# Side-chain replacements in a minibinder against Syntrophaceae thioredoxin

Target, thioredoxin from Syntrophaceae (possibly one domain of the protein): MDVNQNELRKLAVVTPGLETQSEADFRKALSGGKPMVVDFGSNSCIPCRQLRPVLQTIRKDYAGKLEVLIIDIRNNQKLAAEYQIQMIPTVVFFDPAGKEVFRHQGFMSEEKVKDQLTKMRVV

Starting minibinder, 93 residues: DELLREIRRLEREIFREIRKLGFRPVRIAQGVLDDSEEDLEEYIEEKRRMGVPESVFELERRNYRLEKEYARKYPHRAEEDFVAPFALLRPNQ

Predicted complex (target, then binder):
């Protein structure tokens, strides 16, 4: 064998991840009139790194229809506390009015993200 | 179950010690099933750089071992919400 979980995690660390966003980016997107998906996590969090390719695909597939933000909780501790983030990764979904409508703690597959977006009528 | 009770006791003790140091602990989802000892030591090293003392890491290593034993005994129960090595936040930022 074969790539094991440690090998997969190491590959994720070596591959450049998504650029993270600031609280200012979050506030702008929150009032921007589009639905938004926010991942609260950390670069030192292995499952958070595994989630980033999923979110990259979502951002690409929903370009112009959805804001996708990746927030590092160490650099945005006040924001993370505001949303009561106690476990990472936590993926939070906001409607176009900026209201939180759903959250998921832990890894979230592309299929599950798309299912939630469909429930929110994101086209 | 005695094992789960001891795991929970260690979790409370670890969180208590971390909070005494002025940090806000954050759990890492995925639990112990997927994490290796190398992964645990990586999380510990990050916390060491933040000033967390070795006495906390002794508790974390013991808790990790018990969680792995619990997950081996009860694989259908040891899912995403099980206590895992944590990232820490500083409280004033």
């Amino acid at each position: 064998m074969d790539v094991n979980q440690n090998e997969l995690r190491k590959l994720a660390v070596v591959t450049p991840g998504l650029e993270t966003q600031s609280e200012a980016d979050f506030r702008k997107a929150l009032s921007g009139g589009k639905p938004m998906v926010v991942d609260f996590g950390s670069n030192s969090c292995i499952p958070c790194r595994q989630l980033r390719p999923v979110l990259q695909t979502i951002r690409k597939d929903y370009a112009g229809k959805l804001e996708v933000l990746i927030i590092d909780i160490r650099n945005n501790q006040k924001l993370a506390a505001e949303y009561q983030i106690q476990m990472i990764p936590t993926v939070v979904f906001f409607d176009p009015a900026g209201k939180e409508v759903f959250r998921h703690q832990g890894f979230m597959s592309e299929e599950k993200v798309k299912d939630q977006l469909t429930k929110m009528r994101v086209v | 179950d005695e094992l789960l009770r001891e795991i929970r006791r260690l979790e409370r003790e670890i969180f208590r010690e971390i909070r005494k140091l002025g940090f806000r602990p954050v759990r890492i989802a995925q639990g112990v099933l997927d994490d290796s000892e190398e992964d645990l030591e990586e999380y510990i090293e990050e916390k060491r750089r933040m000033g967390v003392p070795e006495s906390v890491f002794e508790l974390e290593r013991r808790n990790y071992r018990l969680e792995k034993e619990y997950a081996r005994k009860y694989p259908h129960r040891a899912e995403e919400d099980f206590v895992a090595p944590f990232a820490l936040l500083r409280p004033n930022q």

The binder's first strand and the following loop run along target Gln86, Met87 and Ile88. Its second helix faces target Arg9, Ser44 and Ile46, and its second strand meets target Ile73, Arg74 and Gln77.

Every structure and binding outcome described here comes from computation, not experiment. Each candidate is built from and compared with the template, the best design so far. Residues belong to the binder unless identified as the target's.

## V26T/D35Q

In the first strand, Val26 rests against target Ile73, Met87 and Ile88, while Asp35, in a loop, forms a salt bridge with target Arg9. Replacing both sharply decreases predicted affinity, and the template stays. No reliable binding arrangement emerges. A hydroxyl in a hydrophobic patch and the loss of a charge are both plausible causes, but they cannot be separated.

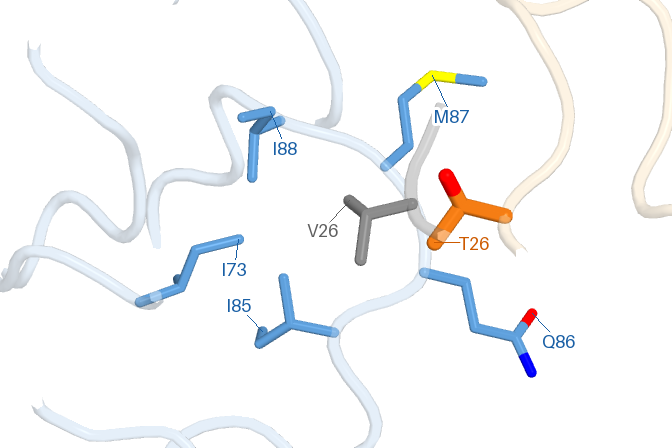
V26T overlaid on the template's pose near target Ile73, Met87 and Ile88, with the old side chain gray, the new one orange and target residues blue. Only one of the repeated predictions is pictured each time, with dashes for its possible hydrogen bonds; some don't hold up in repeat predictions, and the text doesn't count them.

## A87S

Ala87, in the second strand, only grazes target Arg74 and Ile88. With serine, predicted affinity is essentially unchanged, so alanine remains. Ser87 hydrogen-bonds to target Arg74, a gain that may merely repay the cost of taking both groups out of water.

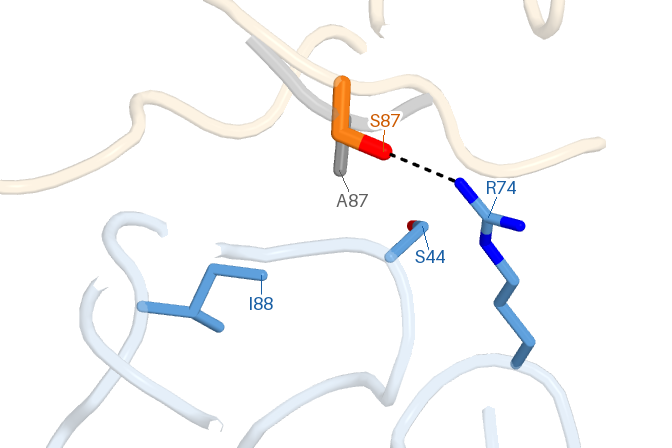
A87S with target Ser44, Arg74 and Ile88.

## I28V/D39Y

Loop residue Ile28 contacts target Pro47 and Ile88; Asp39, in the second helix, pairs with target Arg9 and lies against target Ile46. Predicted affinity decreases, and neither replacement is kept. The complex is too uncertain to assign contacts. The bulky tyrosine may fit poorly, although its effect is not isolated.

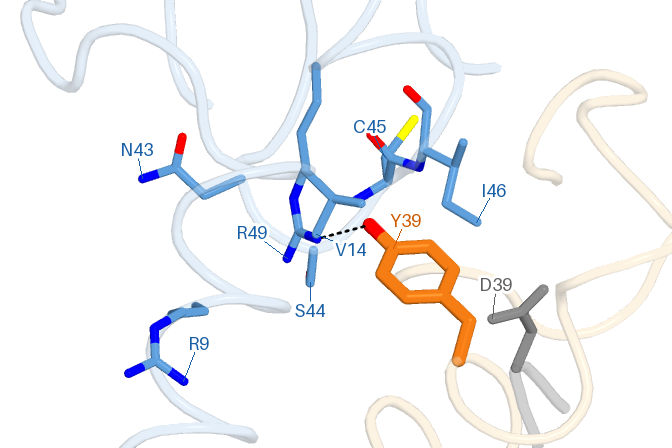
D39Y with target Arg9, Ile46 and Arg49.

## R24V

Arg24, in the first strand, hydrogen-bonds to the backbone of target Ile85. Valine leaves predicted affinity about level, and the template is unchanged. Val24 makes no lasting contact with the target, suggesting that the original bond contributes little.

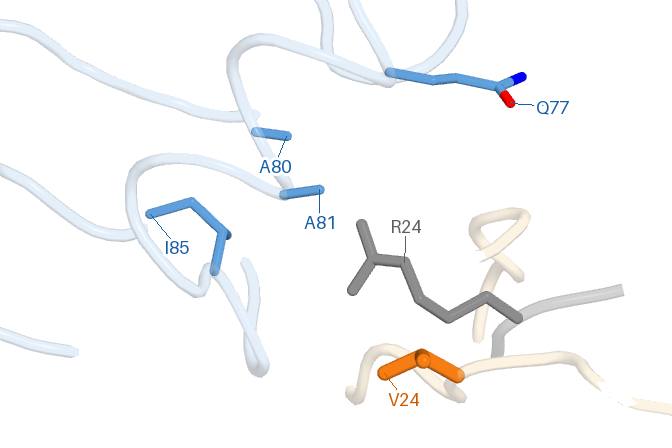
R24V with target Ala80, Ala81 and Ile85.

## L89W

Leu89, in the second strand, sits against target Ile73, Arg74 and Gln77. Tryptophan here decreases predicted affinity and is discarded. The candidate has no dependable placement on the target, perhaps because the fused rings exceed the available space.

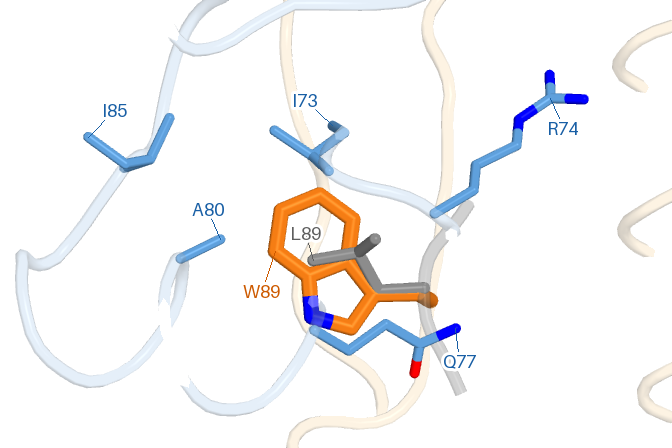
L89W with target Ile73, Arg74 and Gln77.

## L88V

Neighboring Leu88 makes only marginal contact with target Arg74. Predicted affinity increases with valine, and this candidate becomes the template. Val88 has no persistent target contact, but Tyr43 now reaches target Cys45. The benefit is probably indirect: β-branched residues favor strands, so valine may steady the binder's fold.

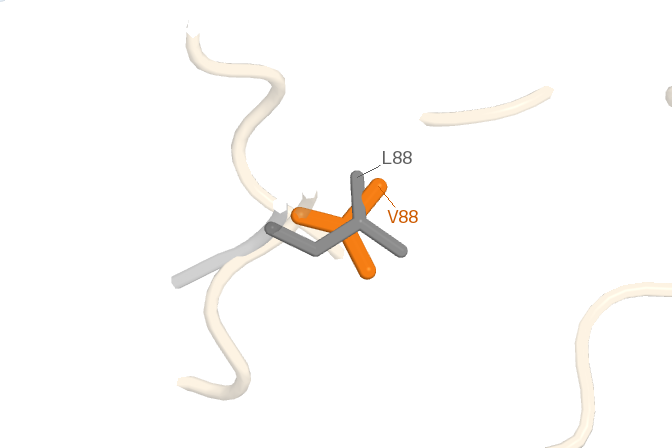
L88V, with no target residue close enough to draw.

## D34T

In the current template, loop residue Asp34 just brushes target Arg9. The threonine candidate shows a decrease in predicted affinity and is set aside. Thr34 holds no contact with the target, and Gln30 loses target Pro47. Aspartate may help shape the loop or provide longer-range attraction to the arginine.

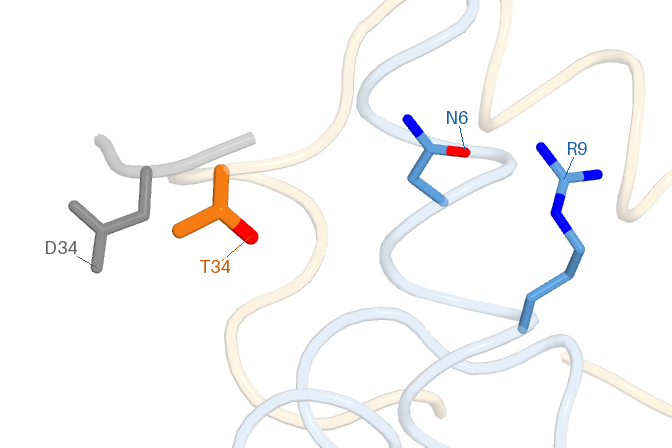
D34T with target Asn6 and Arg9.

## R27Y

Arg27, in the first strand, lies against target Met87 and makes main-chain hydrogen bonds with target Gln86 and Ile88. A large decrease in predicted affinity follows its replacement by tyrosine, so arginine stays. No well-defined complex is obtained. Tyrosine offers the same backbone groups, which suggests that its rigid ring or missing charge is the problem.

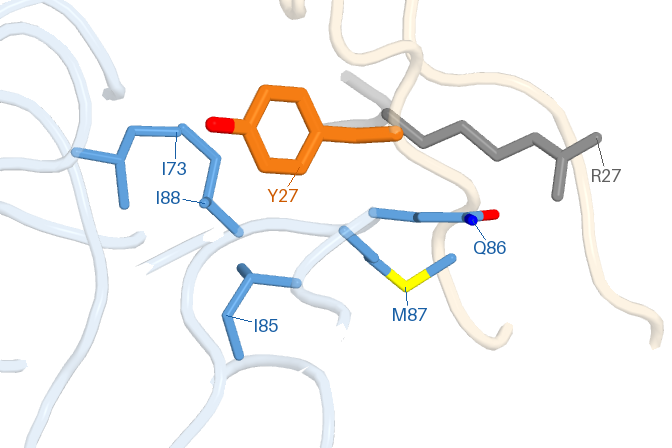
R27Y overlaid on the template's pose, with target Gln86, Met87 and Ile88.

## E46H

From the second helix, Glu46 hydrogen-bonds to target Ser44 and forms a salt bridge with target Arg74. Predicted affinity decreases with histidine, which is not retained. His46 simply leans on target Arg74, without either polar interaction. Arg24, Tyr43 and Leu89 gain contacts, but Ile28 and Gln30 leave target Pro47, and Asp39 leaves target Ile46. The carboxylate may help hold the binder in position.

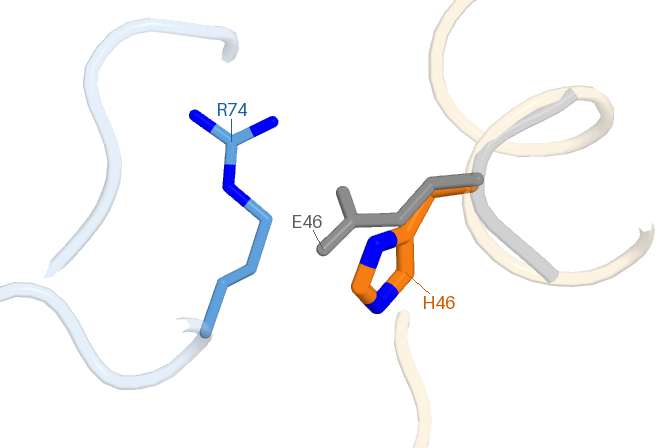
E46H beside target Arg74, with the earlier binder overlaid on the new pose.

## A87V/L89F

Both positions lie in the second strand, where Ala87 scarcely reaches target Arg74 and Leu89 contacts target Ile73, Arg74 and Gln77. Together the replacements increase predicted affinity, giving a new template.

Val87 meets target Ser44, Phe89 keeps the leucine's partners, and Asn92 engages target Gln77. Arg27 loses its main-chain bond to target Gln86, and Tyr43 its contact with target Cys45. Valine may suit the strand, and phenylalanine may fill space that tryptophan overfills, but neither can be credited alone.

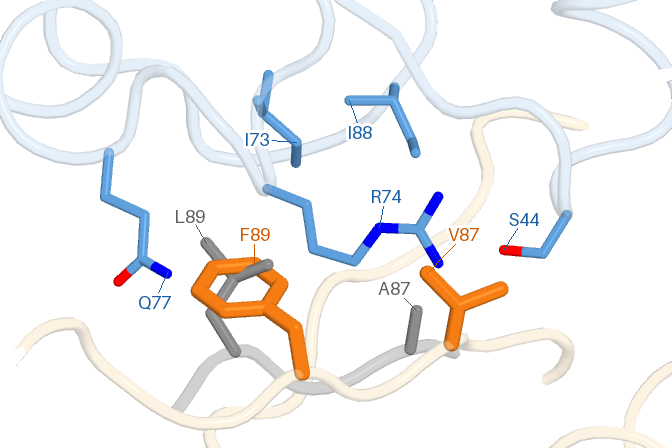
A87V/L89F with target Ser44, Ile73, Arg74 and Gln77.

## A29L/D39M

Loop residue Ala29 touches target Met87 and Gln105 and bonds through its backbone to target Ile88. Asp39 now pairs with target Arg9 and Lys10, alongside its contact with target Ile46. For this candidate, predicted affinity decreases steeply, and the template stands.

Leu29 keeps the backbone bond and target Gln105 but trades target Met87 for Gly106. Met39 lies against target Arg9 and Ile46 without salt bridges. Glu42 also loses its salt bridge to target Arg49, and Val87 leaves target Ser44. Either larger side chain could be displacing the binder.

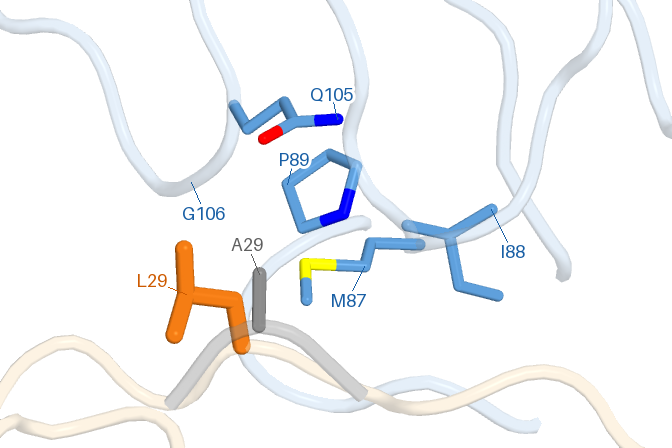
A29L with target Met87, Ile88, Gln105 and Gly106.

## D39N

This replacement removes the charge that Asp39 presents to target Arg9 and Lys10 while preserving its size beside target Ile46. Predicted affinity hardly moves, and aspartate stays. Asn39 retains only target Ile46, while Val26 loses target Met87 and Gln30 loses target Pro47. The salt bridges appear dispensable, so their loss alone is unlikely to explain the earlier candidates bearing Tyr39 or Met39.

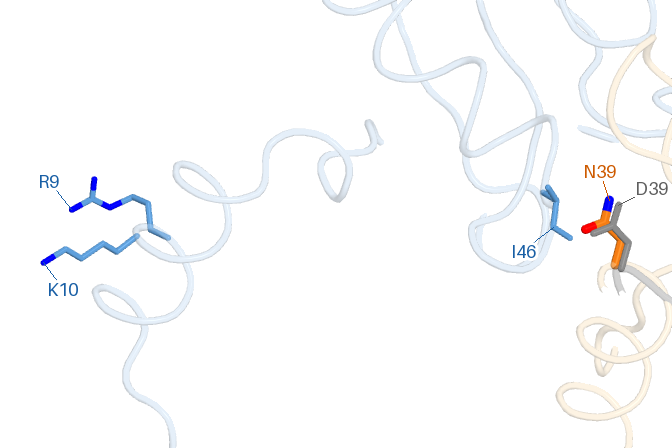
D39N with target Arg9, Lys10 and Ile46.

## Y43H

Tyr43, in the second helix, rests on target Ile46 and hydrogen-bonds to its backbone. Histidine greatly decreases predicted affinity and is dropped. His43 touches target Ser44 instead. Arg27 regains its bond to target Gln86, but Glu42, Val87 and Phe89 lose target Arg49, Ser44 and Arg74, respectively. The shorter ring probably cannot supply tyrosine's combination of hydrophobic surface and a far-reaching hydroxyl.

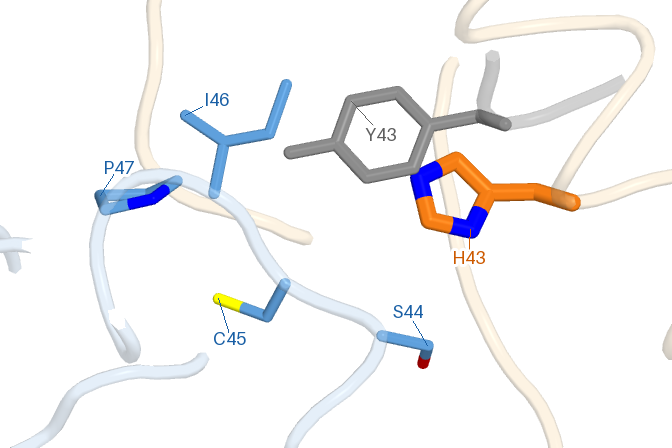
Y43H with target Ser44, Cys45, Ile46 and Pro47.

## R27W

In this template, Arg27 still contacts target Met87 and bonds to the backbone of target Ile88. With tryptophan, predicted affinity decreases markedly, leaving the template in place. As with tyrosine, no trustworthy arrangement is found. The position seems to suit a flexible, charged side chain better than a large aromatic one.

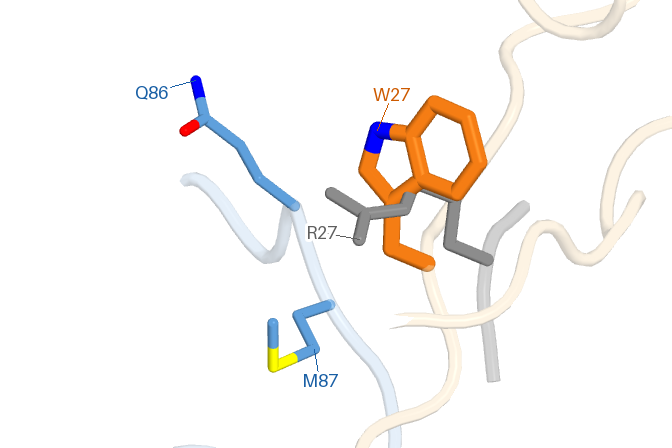
R27W with target Gln86 and Met87.

## I28T

Ile28 now lies against target Cys45, Pro47 and Ile88. Threonine produces no appreciable change in predicted affinity and is not adopted. Thr28 keeps only target Cys45; Val26 loses target Met87, and Asn92 loses contacts with target Gln77. The contacts do not explain this tolerance, though threonine does preserve β-branching.

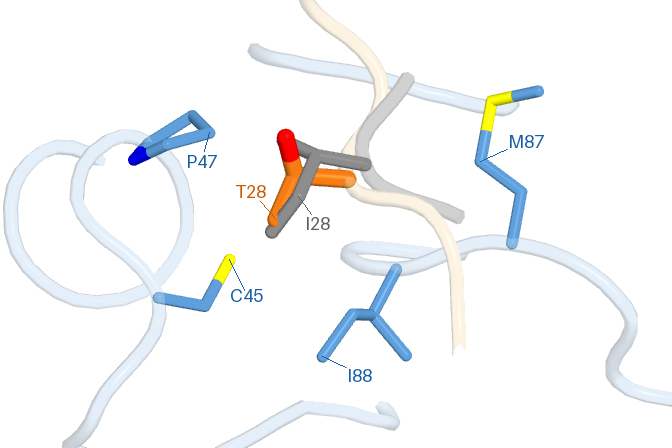
I28T with target Cys45, Pro47 and Ile88.

## P85L

Pro85, in the loop before the second strand, has no consistent contact with the target. Leucine brings an increase in predicted affinity and is carried forward into the template. Leu85 also stays off the target, but Val83 now contacts target Met87 and Tyr43 regains target Cys45, while Asn92 loses some contact with target Gln77. Removing proline's backbone constraint may let the loop settle more favorably.

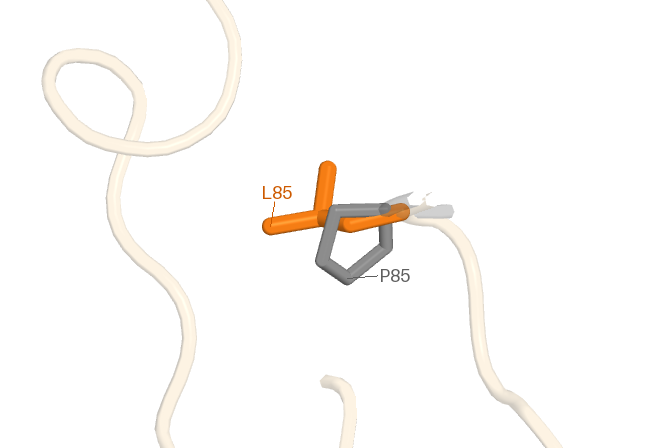
P85L, with no target residue near enough to show.

## I28V/N92Q

Ile28 contacts target Cys45, Pro47 and Ile88, and Asn92, in the terminal loop, hydrogen-bonds through its backbone to target Gln77. The pair leaves predicted affinity much the same, and the template is retained. Val28 gives up target Ile88. Gln92 keeps the backbone bond, lies against target Asn75 and Gln77, and adds bonds to the backbone of target Arg74, Asn75 and Gln77. These changes may cancel, or each may matter little. The result hints that tyrosine was the more disruptive part of I28V/D39Y, although the templates differ.

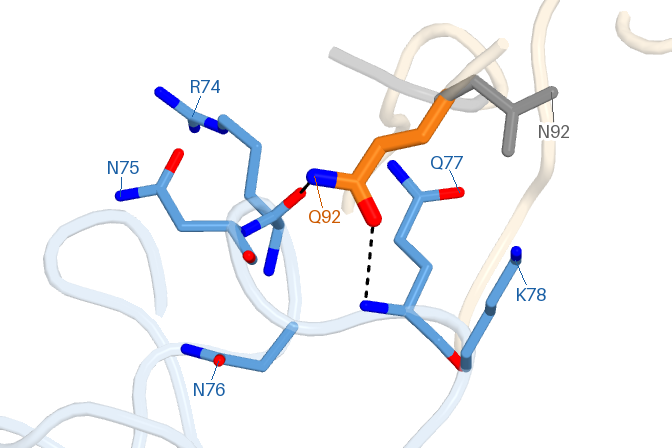
N92Q with target Arg74, Asn75 and Gln77.

## The resulting design

The best design carries P85L/A87V/L88V/L89F. Its predicted affinity is far higher than that of the starting binder, and its interface is modelled with confidence.

Final sequence: DELLREIRRLEREIFREIRKLGFRPVRIAQGVLDDSEEDLEEYIEEKRRMGVPESVFELERRNYRLEKEYARKYPHRAEEDFVALFVVFRPNQ

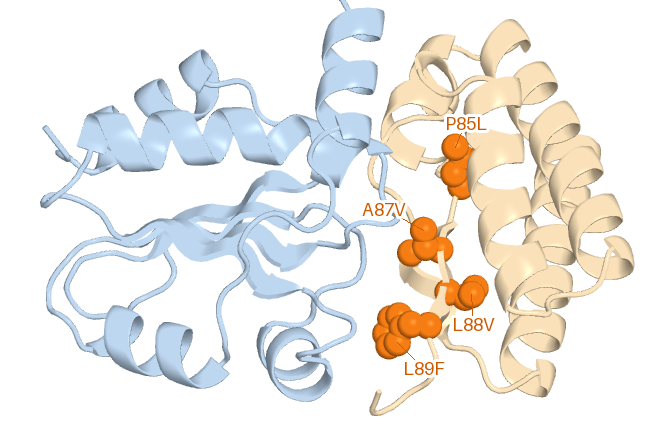
The final complex, with the target pale blue, the binder pale orange and side chains that differ from the start as orange spheres.

## What the predictions favor at this site

The modelled interface centers on binder residues 26 to 29, which cover target Ile73, Met87, Ile88 and Pro47 and bond to the backbone of target Ile88. The predictions favor arginine over large aromatics at position 27, while position 28 accepts smaller β-branched residues. Hydrophobic Val26 and small Ala29 are prudent to keep, although each was replaced only as part of a pair.

In the second helix, the predictions favor tyrosine at 43, against target Cys45 and Ile46, and glutamate at 46, bonded to target Ser44; histidine is a poor substitute for either. Glu42 pairs with target Arg49. Position 39 accepts a compact polar residue, charged or neutral, and the preceding loop prefers aspartate to threonine at 34.

Against target Ile73, Arg74 and Gln77, position 89 suits leucine or phenylalanine (the latter tested with Val87), but not tryptophan. Valine at 88 and leucine at 85 increase predicted affinity without steady target contact, probably by adjusting the binder's own conformation. Extra peripheral hydrogen bonds bring no evident gain. Overall, the predictions favor preserving the central strand and helix contacts, avoiding excess bulk there, and refining the second strand and the loop that leads into it.